# Designing a minibinder for the Rieske iron-sulfur subunit

The target is the cytochrome bc1 complex Rieske iron-sulfur subunit from Micrococcaceae.

Target sequence: MNEMTVGPPTRRVLLGTTLAVGSVATLAACGGGSKTDPLPSATGTPNDAGPVSALPVGGSASLSVGGHDYLFYRPDEATVLAYTSICTHQGCTVGVTKALFKCPCHGSEYSHSDGSVIQGPAPKPLTRYAAEIKDGKIVLYL

Starting binder sequence: GAEEEFLETIELMKNEVRKLPNYSEEMIEESLRANVERYLGEYSEEERRRYYRKYRRELIRVLRRKQ

Predicted starting complex, target first:
């Protein structure tokens, strides 16, 4: 079997590999480690946010828990993503539209997928919370 | 389309006006102006002014009702 070893071997080894690679590449990956918040752990207090039918697959909803609104997105059967509804610009209530989360006060827009800012003036992503589907209900951890 | 997205935004604005105790006419005007420009930018200036006036009245009506 002719391996990719082709290369005059030297290529592979060298190293070009070792040197530049390791270090810098990881830092570049760090660049990719961008502003996406890590997924929150489910260590908080569980709260019933309503029946799973309130959040169809592929859909979003604003649901009230403990007198406060939270935003949810369900990309597939098993996954529920949850966010604060408090806009990071000036604290208006962020609402749900078909394509994204939108703050109507100054037009900030946020991604369903990770709460990141699509369009300002909001300066930061929405805070994320752990959520899951359990026994036909949406459970939000606060 | 553009009008549909704008009208969705108007409904969100109505909800916000209903929720916040200190909402003001100036806040309504600022938000409405921004959203008319954002979603109805392809409309003529005369049409944009017409949408602005219509929905300003509706939003102010919502503001007054919450007292």
């Amino acid at each position: 079997m002719n391996e990719m070893t082709v290369g005059p071997p030297t290529r592979r080894v060298l190293l070009g590999t070792t040197l530049a690679v390791g270090s810098v590449a990881t830092l570049a990956a760090c660049g990719g480690g961008s502003k996406t918040d890590p997924l929150p752990s489910a260590t908080g207090t569980p709260n019933d946010a309503g029946p799973v039918s309130a959040l169809p697959v592929g859909g979003s909803a604003s649901l009230s828990v403990g007198g406060h609104d939270y935003l949810f997105y369900r990309p597939d059967e098993a996954t529920v993503l949850a966010y604060t509804s408090i806009c990071t610009h000036q604290g208006c209530t962020v609402g749900v539209t078909k394509a994204l989360f939108k703050c109507p006060c100054h037009g900030s827009e946020y991604s369903h997928s990770d709460g990141s800012v699509i369009q300002g003036p909001a300066p930061k992503p929405l805070t994320r919370y752990a959520a899951e589907i359990k026994d036909g209900k949406i459970v939000l951890y606060l | 389309g553009a009008e549909e997205e704008f009208l969705e935004t108007i409904e969100l604005m109505k909800n916000e006006v209903r929720k916040l105790p200190n909402y003001s006419e100036e806040m309504i005007e600022e938000s409405l102006r921004a959203n008319v420009e954002r979603y109805l930018g392809e409309y003529s200036e005369e049409e944009r002014r017409r949408y602005y006036r219509k929905y300003r009245r509706e939003l102010i009506r919502v503001l007054r009702r919450k007292q």

All structures here are models, and the effects on binding estimated from them have not been tested experimentally.

## Round 1: E16N and L20M

Swapping E16N and L20M together is predicted to improve binding greatly. In the binder's first helix, E16 lies against the target's C92 and T93. The shorter, neutral N16 keeps a hydrogen bond to the T93 backbone but gives up C92 and a second bond to T93. In the following loop, M20 reaches C92, whereas L20 has no lasting contact. The binder's R38 also gains contact with the target's G107.

Flexible methionine may cover the cysteine better than a charged glutamate, though neither swap is tested alone. Both enter the running best.

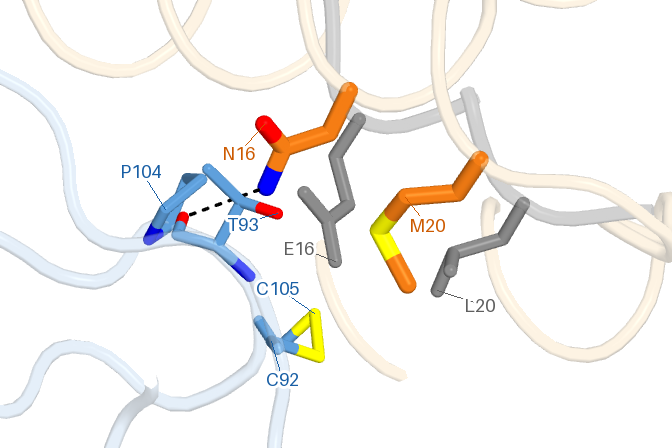
E16N and L20M near the target's C92, T93, P104 and C105, with old side chains gray, new ones orange and target residues blue. Here and below, any dashes link polar atoms that lie close in one sampled model; the text counts only contacts that most of the models share.

## Round 2: A34R

With A34R, computed binding goes down sharply. A34, in the second helix, only grazes the target's C105 and H106. Arginine reaches H106, but the binder's R38 loses a hydrogen bond to the target's G120 and sits near the like-charged K102. The binder's T9 and E30 lose contacts too. A long, positive side chain here probably disturbs its neighbors, and the swap is dropped.

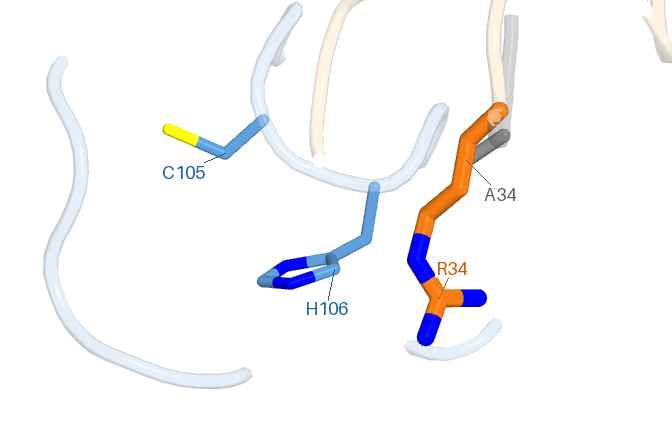
A34R beside the target's C105 and H106.

## Round 3: L12M and E30D

The L12M and E30D variant is expected to be a weaker binder. In the first helix, M12 touches the same target residues as leucine: G95, K102 and P104. In the second, D30 keeps glutamate's hydrogen bond to the target's H106 but no longer rests against it. The binder's Y39 also loses its bond to the target's E109. Either swap could be loosening the fit, and neither is kept.

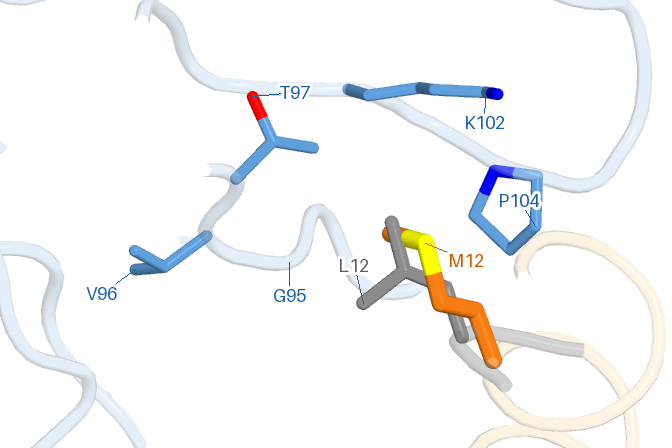
L12M with the target's G95, V96, T97, K102 and P104.

## Round 4: E5K and E8N

Together, E5K and E8N are predicted to impair binding severely. In the running best, these first-helix glutamates only brush the target, E5 at K102 and E8 at T97 and K98. The variant has no reliable placement, so its contacts are unknown. Losing negative charge near two target lysines is a plausible cause. Both glutamates stay.

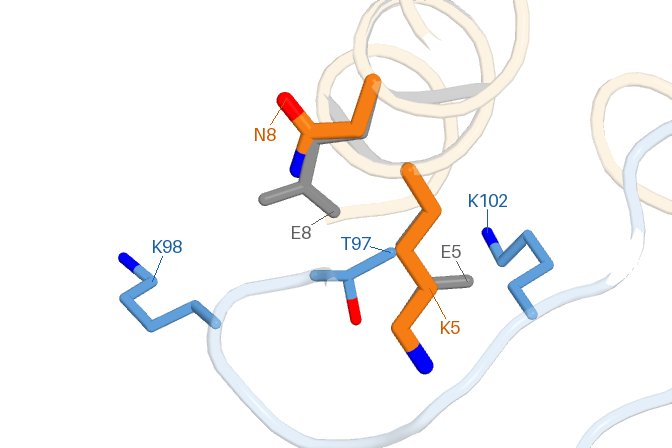
E8N and E5K laid onto the earlier pose, near the target's T97, K98 and K102.

## Round 5: E8K and Y39H

Computed binding falls steeply with E8K and Y39H, and the model cannot place the binder with confidence. E8K puts a positive charge near the target's K98, while Y39H replaces a second-helix tyrosine that hydrogen-bonds to the target's K102 and E109. Repulsion or lost bonds could be responsible. The running best is unchanged.

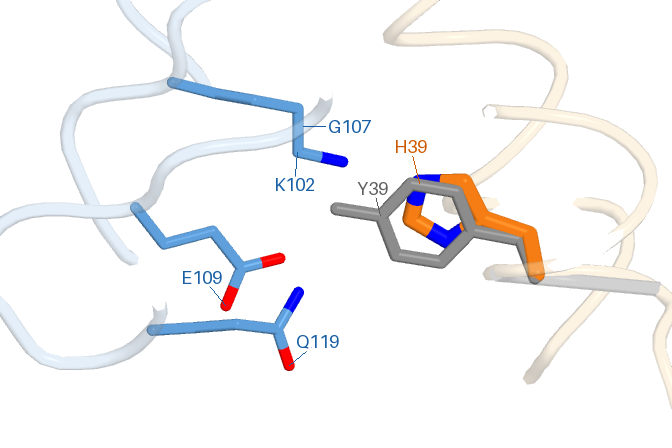
Y39H laid onto the earlier pose, with the target's K102, G107, E109 and Q119.

## Round 6: S31W and R38Y

S31W with R38Y is expected to give a much weaker binder. In the running best's second helix, the small S31 hydrogen-bonds to the target's C105 backbone, and R38 to the backbone at G107 and G120. With two aromatic rings in their place, no dependable pose emerges. Tryptophan may be too bulky, and tyrosine cannot supply arginine's array of hydrogen-bond donors. Both swaps are discarded.

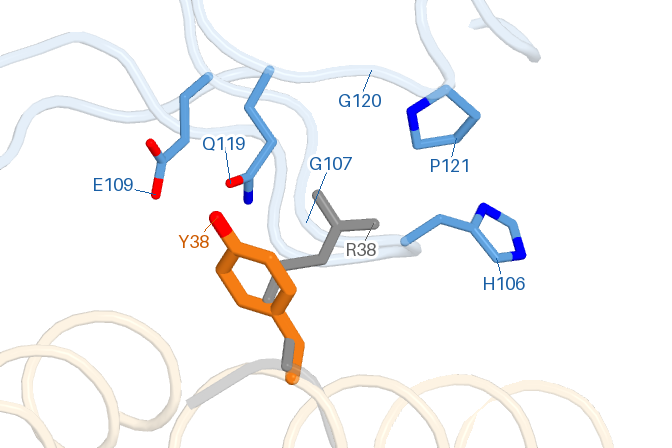
R38Y laid onto the earlier pose, among the target's H106, G107, E109, Q119, G120 and P121.

## Round 7: S24T and A34I

The pair S24T and A34I is predicted to improve binding. Loop position 24 stays clear of the target with either residue, but I34 settles against the target's H106, which alanine only skims. The binder also gains hydrogen bonds from E8 to the target's K98 backbone and from N35 to its K102.

Compact, uncharged isoleucine may fill this space without the disruption seen with arginine, although a contribution from T24 cannot be excluded. Both join the running best.

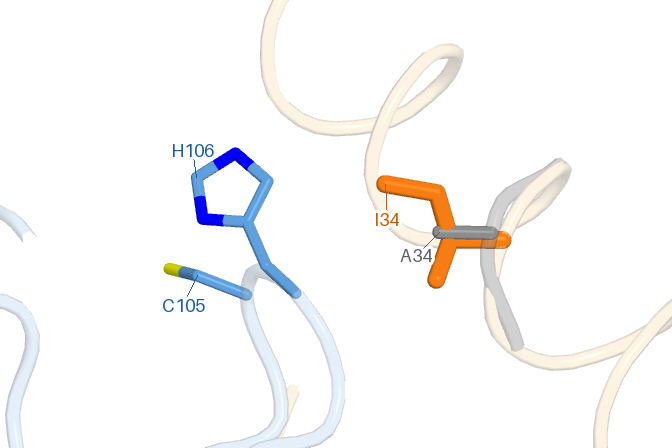
A34I beside the target's C105 and H106.

## Round 8: Y23L

Y23L sends computed binding down. This loop tyrosine has only a glancing contact with the target's C105, and leucine has no persistent one. Farther away, the binder's E4 loses its salt bridge to the target's K98, E30 leaves H106, and N35 loses its bond to K102. Local contacts do not explain this, though the ring may help position the helices. Y23 stays.

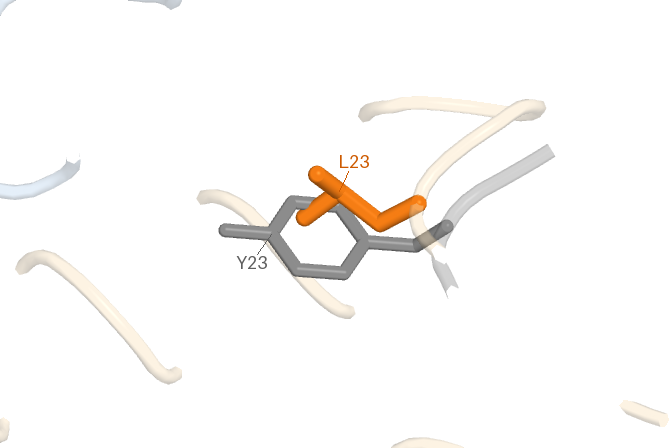
Y23L with the old binder laid onto the new pose, where no target residue is close enough to be drawn.

## Round 9: L12T

On its own, L12T is predicted to impair binding severely. L12 nestles among the target's G95, K102 and P104, and with threonine the binder has no trustworthy placement. The shorter, more polar side chain probably fails to fill this hydrophobic contact. Leucine is retained.

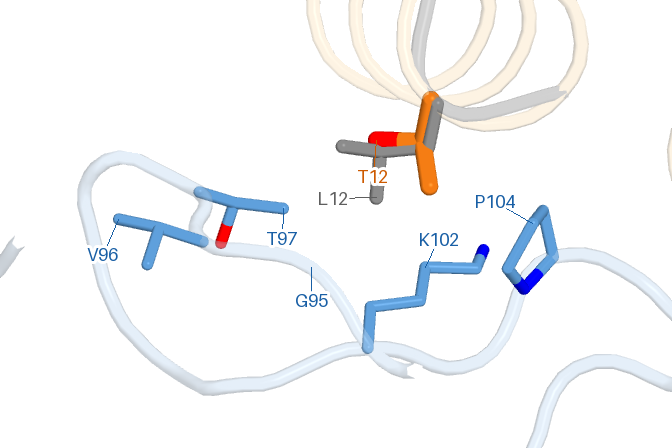
L12T laid onto the earlier pose, with the target's G95, V96, T97, K102 and P104.

## Round 10: M20R and E30F

A much weaker binder is expected from M20R and E30F. R20 still touches the target's C92, and F30 still touches its H106, so the contacts do not explain the drop. Adding charge at one site or removing it at the other may be costly even with the same partners. Neither swap is carried forward.

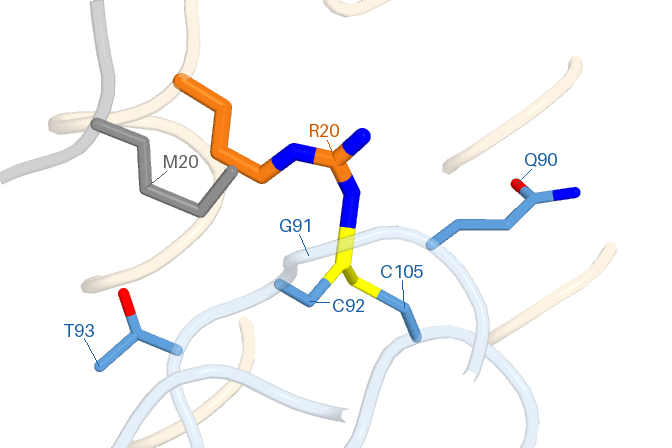
M20R near the target's Q90, G91, C92, T93 and C105.

## Round 11: E8Q and R38E

With E8Q and R38E, computed binding drops sharply and the pose becomes uncertain. E8Q neutralizes the residue bonded to the target's K98 backbone. R38E reverses the charge of a residue that bonds to the target's G107 backbone and lies along Q119. Glutamate cannot donate a hydrogen bond to a backbone carbonyl, which may account for part of the loss. The running best stands.

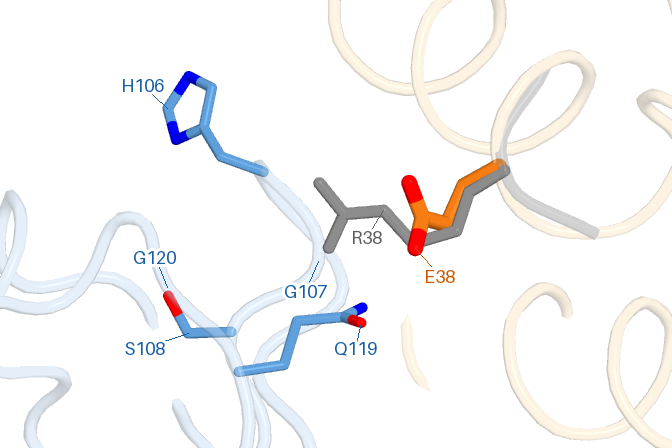
R38E laid onto the earlier pose, with the target's H106, G107, S108, Q119 and G120.

## Round 12: L12D and R38L

L12D plus R38L is predicted to impair binding greatly, and no convincing complex is found. Aspartate would bring a charge into leucine's nonpolar contact with the target's G95 and P104. Leucine at 38, in turn, has no side-chain donor for the target's G107 backbone. Either mismatch might suffice, and both swaps are dropped.

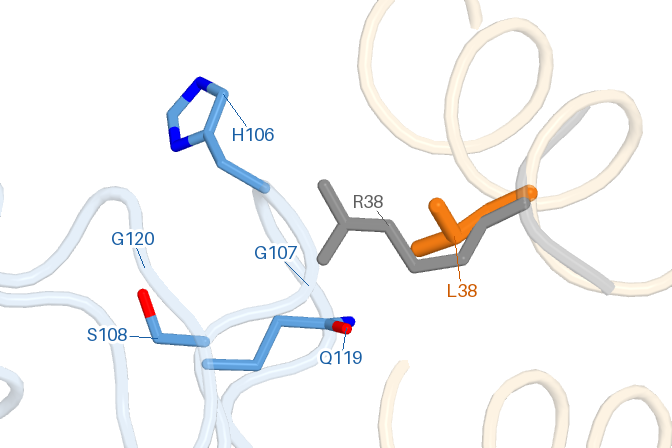
R38L laid onto the earlier pose, with the target's H106, G107, S108, Q119 and G120.

## Round 13: T9E and M13E

Combining T9E and M13E is expected to make a far weaker binder. In the running best's first helix, T9 hydrogen-bonds to the target's K102, and both T9 and M13 touch its P104. The variant binds in a different modeled pose, with E9 at the target's T97 and K98 and E13 without a stable partner. The proline's nonpolar ring probably suits uncharged neighbors better. T9 and M13 remain.

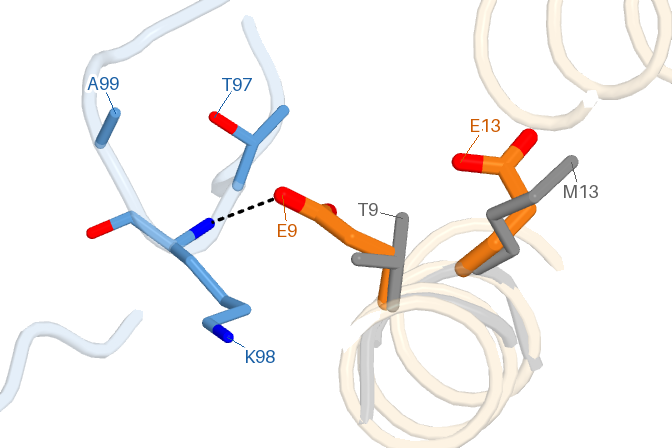
T9E and M13E with the old binder laid onto the new pose, near the target's T97, K98 and A99.

## Round 14: R38H and Y39W

Computed binding goes far down with R38H and Y39W, leaving no reliable pose. Histidine may be too short to reproduce arginine's bond to the target's G107 backbone. Tryptophan is bulkier than tyrosine and lacks its hydroxyl for bonding to the target's K102 and E109. Their effects cannot be separated, and neither is kept.

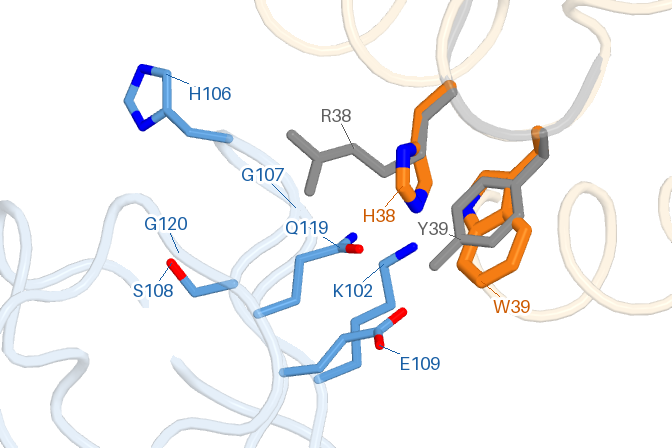
R38H and Y39W laid onto the earlier pose, with the target's K102, H106, G107, S108, E109, Q119 and G120.

## Round 15: E8K and L12M

E8K and L12M together are predicted to impair binding heavily, and the binder's position is unresolved. M12 preserves leucine's partners in round 3, so suspicion falls more on K8, which replaces a glutamate bonded to the target's K98 backbone and may repel that lysine. This remains an inference from paired swaps. The running best is unchanged.

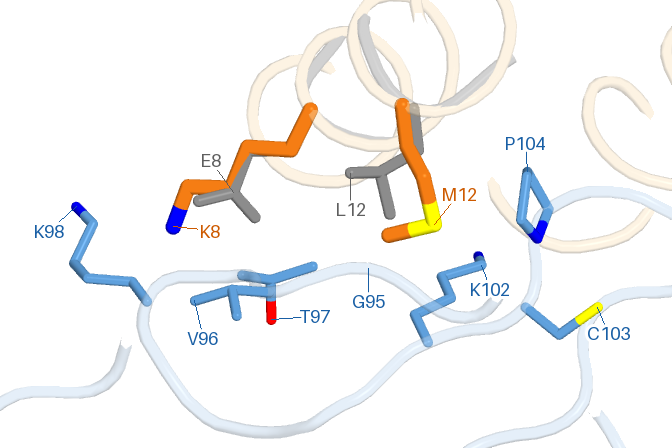
L12M and E8K laid onto the earlier pose, with the target's G95, V96, T97, K98, K102, C103 and P104.

## Round 16: Y39D

The single swap Y39D is expected to give a stronger binder. Aspartate trades tyrosine's hydrogen bonds to the target's K102 and E109 for a salt bridge with K102. The binder's R38 gains a bond to the target's H106 backbone, while T9 loses contact with P104. The salt bridge, which neither histidine nor tryptophan offers, appears to outweigh the nearby negative charge of E109. D39 enters the running best.

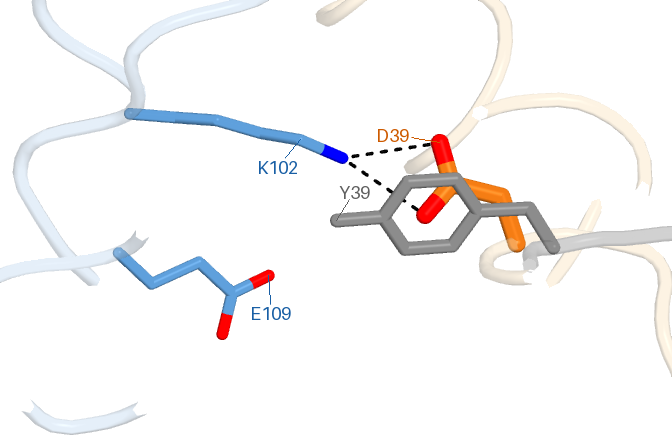
Y39D with the target's K102 and E109.

## What the target wants from a binder

The best design overall carries E16N, L20M, S24T, A34I and Y39D. It has a confidently modeled interface and is predicted to bind far better than the starting design.

Final binder sequence: GAEEEFLETIELMKNNVRKMPNYTEEMIEESLRINVERDLGEYSEEERRRYYRKYRRELIRVLRRKQ

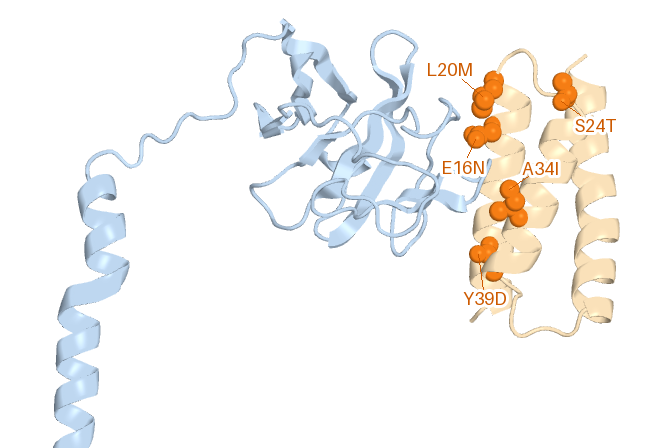
The final complex, with the target pale blue, the binder pale orange and side chains that differ from the start as orange spheres.

The predictions favor nonpolar side chains over the middle of the site: the binder's L12 and M13 at the target's P104, M20 at C92 and I34 at H106. Around these, they favor hydrogen bonds to the target's backbone, from N16 to T93, S31 to C105, N35 to P104, and R38 to H106, G107 and G120.

The target's lysines are best met with acidic or polar partners: E4 and E8 at K98, and D39, T9 and N35 at K102. The binder's K19 pairs with the target's D69.

The clearest changes to avoid, each tested alone, are threonine at 12, arginine at 34 and leucine in place of Y23. Paired swaps also argue, less directly, against replacing E8 or R38, adding bulk at 31, shortening E30 or making it aromatic, and putting charges at 9, 12, 13 or 20.